# Mutating a minibinder against a PASTA domain-containing protein

The target is a PASTA domain-containing protein from Poaceae, or possibly one domain of it.

Target sequence: MPGPVPESWPGLIGTELNAAVQVISRERPDIRIARVLPPGEAPSPPPQDQERVIIYNDVGPVPNTWVVVAPAPYVG

Starting binder sequence: DSDGSEFGMKLQSIFKLKNANGKPYYVLIFSVPKAKKKKLRVTFLSDDGKPLASAEVEVDNSKPNLVAFFVDASALPASPKLKYKIEFLN

Predicted starting complex, target first:
């Protein structure tokens, strides 16, 4: 049974990347790396690392911004 | 060979956070170039070149993107000037 520790962050979709990383780091202090990918790309190695979070990002609504997009950030 | 110094990773931002236990962490965000299954080790260095902390990452993306490293603040100097080196593992 998963405890109170989050393994995904659906509420971060649409947030700015730096803000999202701050939330994840605060809630999962055991995460050592975040791999940021464009939409549609698979993480490598496959998502089986409990100390890594996968974050999909795209260009935000204004130039030179990056926002988190679906699928939601998740541990793997 | 010793060609570990030039992959094109660039430090984009550093910020300091506290986790739920009040322990300070640094988050370092690097840009990474387009690469296919490139394995790298990033080593953070003291001002005199001694290794402080390291992490390994595999970069496999069709266009440039980002990676973030989460490092205990006690492992890095207080100075905002951070030194690092990059080594190719494959």

All structures and binding effects described here are predicted by computer, with none measured in a laboratory.

## The binder's sheet and adjoining loops

The first variant, K63I/N65D/F70M, changes a loop residue and two positions on the binder's strand 6. The starting design, our first incumbent, has no reliable placement on the target, so its residues have no contacts to assign. The variant comes out behind in the prediction. It too lacks a dependable pose, leaving the loss unexplained.

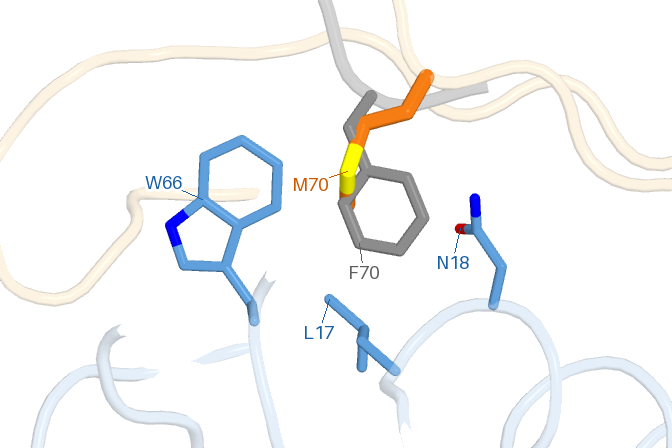
F70M in an overlay near target L17, N18 and W66, with the old side chain gray, the new one orange and target residues blue. Each close-up shows one of several predicted models, with close polar atoms joined by dashes; the discussion ignores those that don't recur across predictions.

A20I/N65L/L66H enlarges a loop alanine and reverses the polar and nonpolar pattern of two strand 6 neighbours. The result is probably a predicted loss. No trustworthy contacts emerge, and the starting design stays.

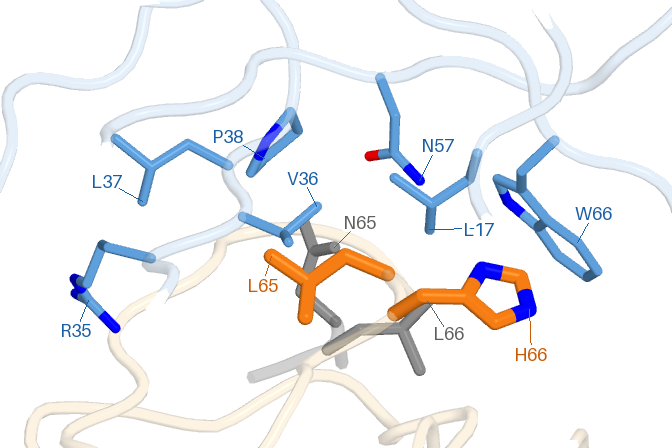
L66H and N65L beside target L17, V36, N57 and W66.

N65Q/L66F keeps the chemical character of those two neighbours but enlarges both. It falls behind in the prediction, again without a pose reliable enough to show why.

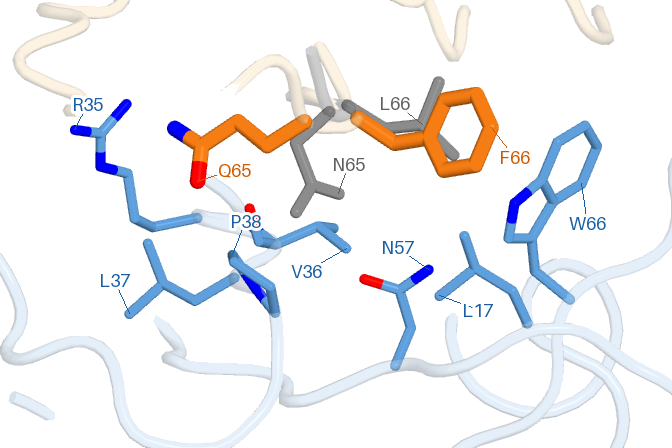
L66F and N65Q beside target L17, V36, P38 and W66.

N19W/A68W puts tryptophans on strands 2 and 6. This brings a predicted loss. Despite the added aromatic surface, the binder's placement remains uncertain.

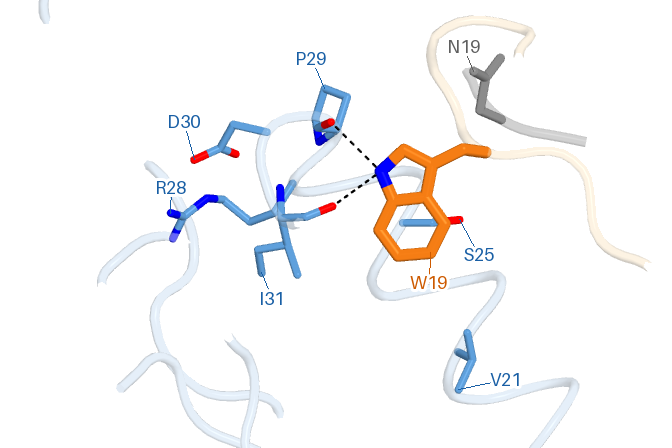
N19W in an overlay near target V21, S25 and P29.

Y25T/V27A shrinks two side chains on strand 3. The modelled interface improves greatly, and this variant becomes the incumbent. The binder now has a defined pose, yet its T25 makes no lasting target contact and its A27 only grazes target V21. The larger residues may have obstructed the approach of the target helix, although the effects of the two mutations cannot be separated.

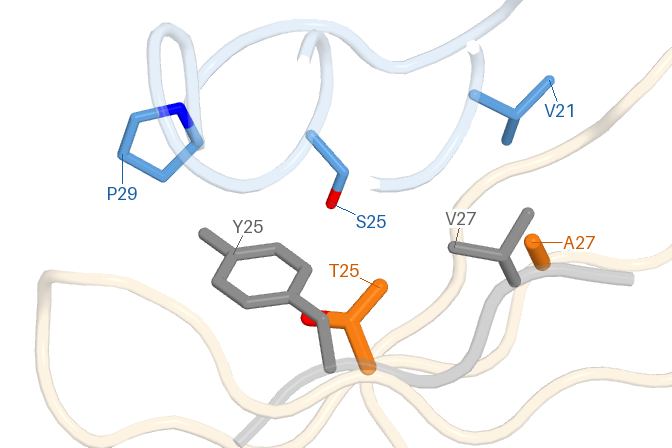
Y25T and V27A with target V21, S25 and P29.

## Strand 6 and the target strand from I33 to L37

In L17V/N65W/A75K, the outgoing leucine on strand 2 rests against target Q22, the asparagine hydrogen-bonds to target R35 and touches P38, and the loop alanine has no steady partner. The variant comes out ahead in the prediction, and all three mutations are carried forward.

Binder V17 keeps the Q22 contact, and K75 remains unengaged. Binder W65 spreads over target V36, L37, P38, N57 and W66, hydrogen-bonding to N57 and the L37 backbone. That broader footprint is the likeliest source of the gain, though it is not tested alone.

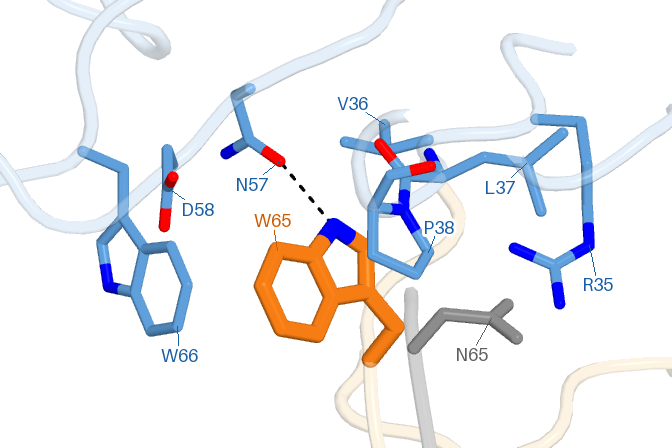
N65W among target V36, L37, P38, N57 and W66.

W65T/A68P replaces that tryptophan along with binder A68, whose backbone pairs with that of target A34. The predicted loss is large, and the pose becomes uncertain. Proline has no backbone NH to donate and fits poorly in a strand, so it may break the pairing. Threonine also offers much less surface than tryptophan.

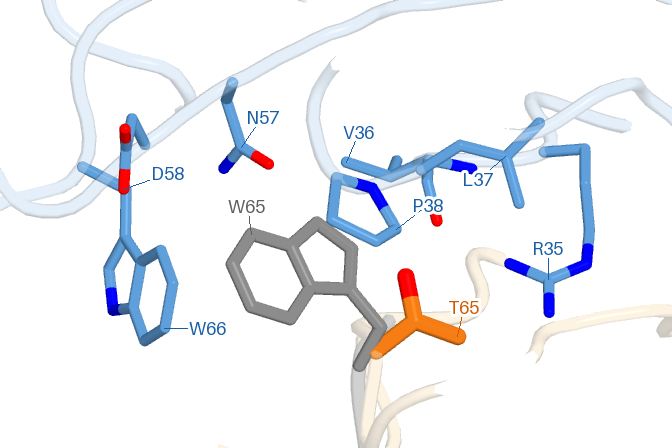
W65T overlaid on the incumbent's pose, near target V36, P38 and N57.

Next comes D60K/F70Y. Binder D60, on strand 5, touches target S44. Binder F70 nestles among target V21, S25, I31, R32, I33 and A34 and pairs its backbone with R32. The modelled interface deteriorates sharply, leaving no credible placement. A tyrosine hydroxyl may be hard to bury in this largely nonpolar pocket, but the charge reversal at position 60 could also contribute.

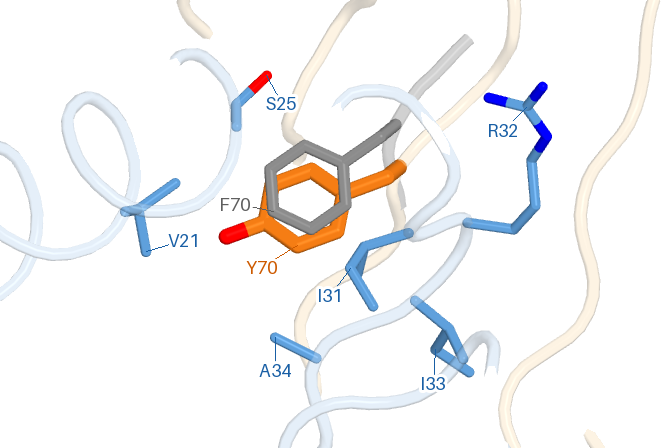
F70Y overlaid on the incumbent's pose, among target V21, S25, I31 and I33.

N19I/V67F/F69W alters an asparagine touching target P29, a valine lying against target I33 and R35, and a phenylalanine also on I33. It comes out far behind in the prediction. Binder I19 and F67 keep the same partners, and binder L66 gains contact with target W66, but W69 only brushes target R32 and I33. Two enlarged side chains on one face of the strand may be unable to settle together over I33.

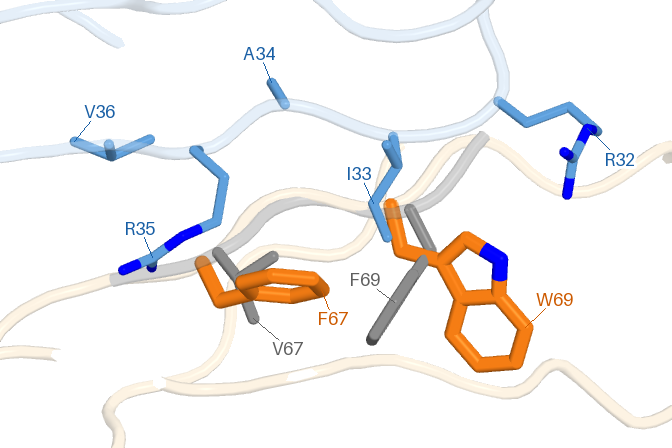
V67F and F69W opposite target R32, I33 and R35.

## Strand 2 and the target helix

F15Q/K18R changes a phenylalanine lying on target N18 and V21 and a lysine that just reaches target R26. A predicted loss follows. Binder Q15 hydrogen-bonds to target N18 and Q22 but leaves V21, while the new arginine remains marginal. Elsewhere, binder S13 and D60 gain hydrogen bonds to target N18 and S44, and binder I29 meets target L17. Polar groups must give up water to pair, so the new bonds may not repay the lost aromatic packing.

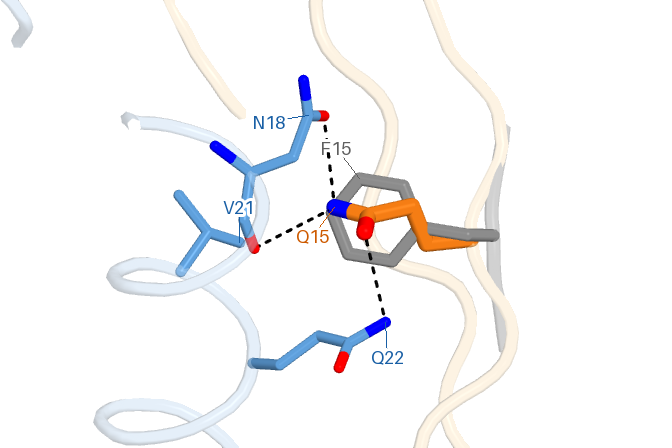
F15Q against target N18, V21 and Q22.

With A20L/V59I, the outgoing loop alanine shares a backbone hydrogen bond with target R26, and the strand 5 valine skims target R35. The prediction is essentially level, so the incumbent stays. Binder L20 leans on R26 in place of the hydrogen bond, perhaps an even trade, and I59 still hardly reaches R35.

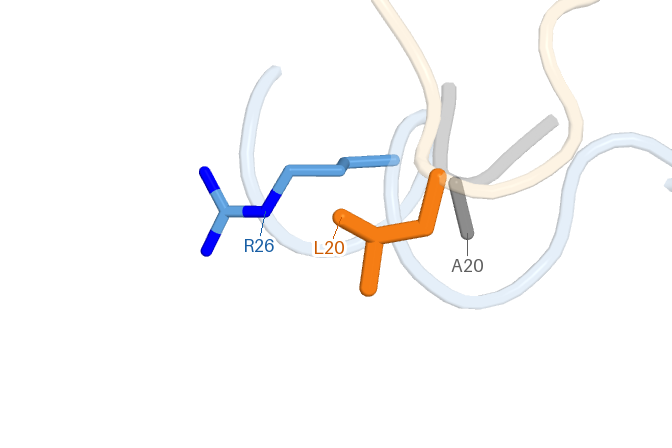
A20L beside target R26.

## The two ends of strand 6 and their surroundings

W65N/L66Y removes the tryptophan spanning target V36 to P38, N57 and W66. It also replaces a leucine whose side chain touches target V36 and whose backbone bonds to R35 and V36. The modelled interface improves, making this the new incumbent.

Binder Y66 keeps the leucine's contacts, extends to target L17 and W66, and hydrogen-bonds to W66. The restored N65 still covers target V36 to P38 and bonds to N57, while binder I29 gains contact with target V21. Tyrosine plausibly suits this site because it offers both a ring for the nonpolar patch and a polar tip.

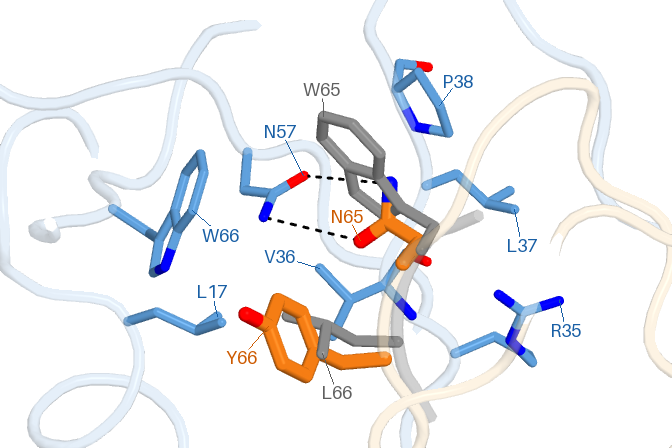
W65N and L66Y with target L17, V36, N57 and W66.

F15N/N19D/F70L changes binder F15, now on target N18 and Q22, binder N19, on target R26 and P29, and the pocket-filling F70. The predicted loss is large. N15 hydrogen-bonds to target N18, D19 keeps only P29, and L70 retains its backbone pairing but loses target V21, I33 and A34. Binder V17 and I29 also lose target R26 and V21, respectively. Thinner packing in the pocket and along the helix is the likely cause.

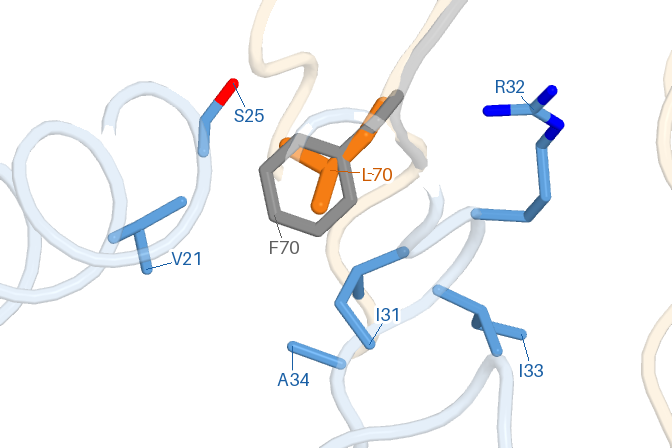
F70L with target V21, S25, I31 and R32.

F69L/F70Y replaces the adjacent rings that cover target I33 and fill the pocket beside it. This variant lands far behind in the prediction and cannot be placed reliably. Both variants containing Y70 lose their pose, which suggests that the hydroxyl is unwelcome, though each carries another mutation.

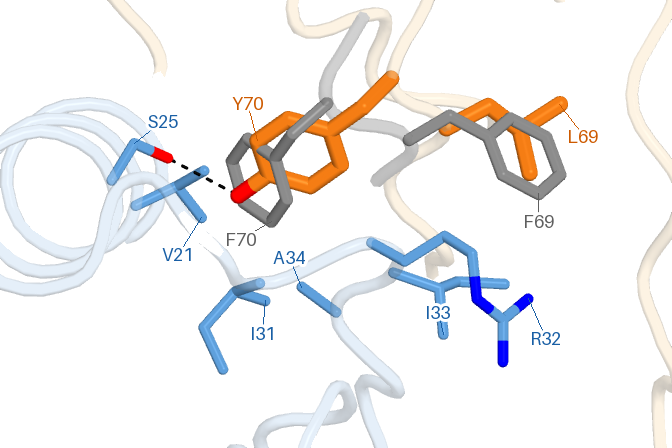
F70Y and F69L near target V21, S25, I31 and I33.

In S13Q/Y66L, the strand 2 serine lightly touches target N18, while the tyrosine engages target L17, V36 and W66. The modelled interface deteriorates. Binder Q13 gains a hydrogen bond to N18, but L66 keeps only the backbone bonds and V36 packing, and binder N65 switches its hydrogen bond from target N57 to R35. This supports the inference that tyrosine drove the gain of W65N/L66Y.

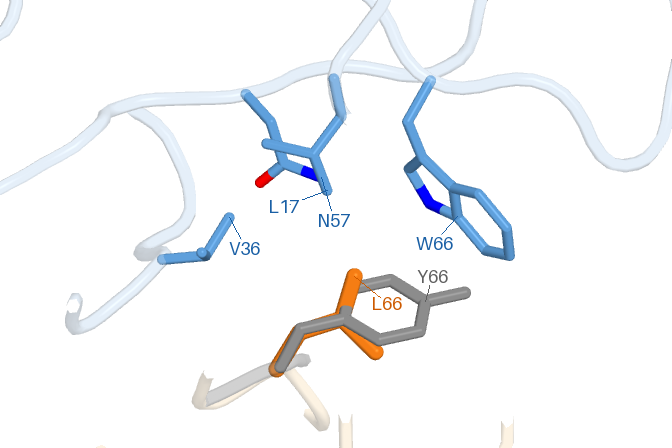
Y66L beside target L17, V36, N57 and W66.

N19D/S62P/Y66D changes that same tyrosine, the asparagine against target R26 and P29, and a loop serine that bonds to target E41 through both backbone and side chain. The result is a heavy predicted loss with no dependable pose. Proline lacks both of serine's hydrogen-bond donors, and D66 would bring a charge onto a nonpolar patch. Either could be costly, as could D19.

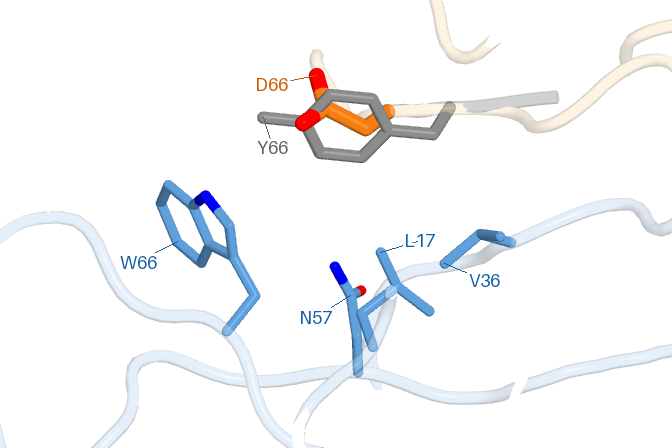
Y66D overlaid on the incumbent's pose, near target L17, V36 and W66.

Y66V/V67D/F70A replaces the rings at the target's W66 patch and V21 pocket, together with the valine over target I33 and R35. The modelled interface deteriorates severely, and no contacts can be trusted. Although aspartate could in principle pair with R35, losing so much nonpolar surface probably outweighs any such benefit.

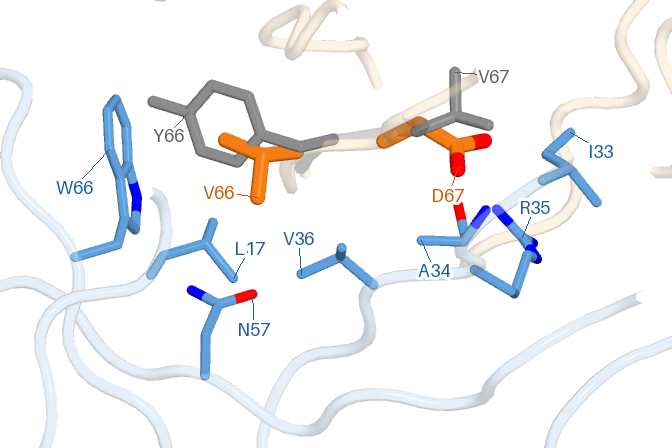
Y66V and V67D near target I33, R35, V36 and W66.

A27K/N65L changes the alanine close to target V21 and the asparagine that covers target V36 to P38 and bonds to N57. It comes out far behind in the prediction, with its placement unresolved. Lysine may crowd the target helix, as the original valine may have done, and leucine's side chain cannot hydrogen-bond to N57. Their shares of the loss are unknown.

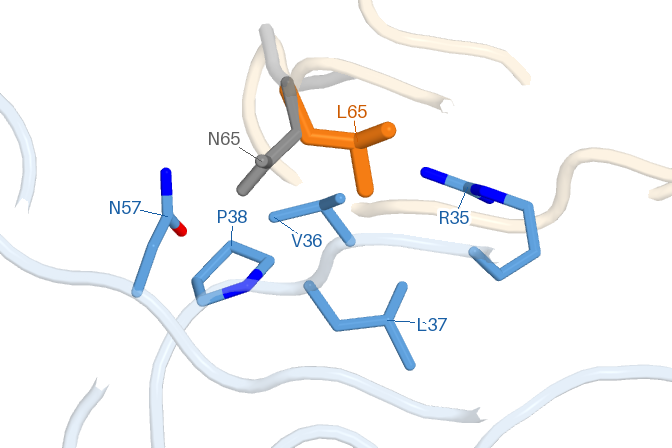
N65L overlaid on the incumbent's pose, near target V36, P38 and N57.

## The interface as a whole

The best design is the incumbent produced by W65N/L66Y. It differs from the start by L17V/Y25T/V27A/L66Y/A75K and comes out far ahead of it in the prediction, with a confidently modelled interface.

Final binder sequence: DSDGSEFGMKLQSIFKVKNANGKPTYALIFSVPKAKKKKLRVTFLSDDGKPLASAEVEVDNSKPNYVAFFVDASKLPASPKLKYKIEFLN

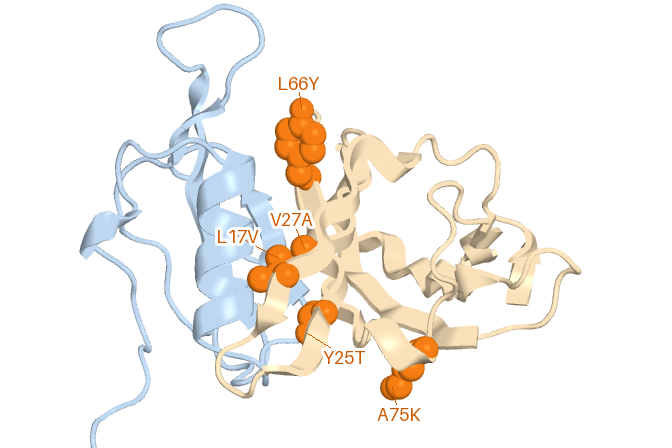
The final complex, with the target pale blue, the binder pale orange and side chains that differ from the start as orange spheres.

The predictions favor a binder whose strand 6 pairs with the target, joining the backbones of binder positions 66, 68 and 70 to target V36, A34 and R32. Each end of that stretch does best with a particular ring: tyrosine at 66 against target L17, V36 and W66, and phenylalanine at 70 in the pocket between helix and strand. Between them, binder V67 and F69 cover target I33. Position 65 accommodates asparagine or tryptophan, both able to hydrogen-bond to target N57.

Along the target helix, the favored binder has an aromatic residue at 15, a neutral asparagine at 19 and small side chains at 25 and 27. Because the mutations come in groups, these individual preferences are inferences. With that caution, the predictions argue against proline in the pairing strand, charge at 27, 66 or 67, extra bulk at 67 and 69, a smaller or hydroxyl-bearing residue at 70, and giving up aromatic packing for additional hydrogen bonds.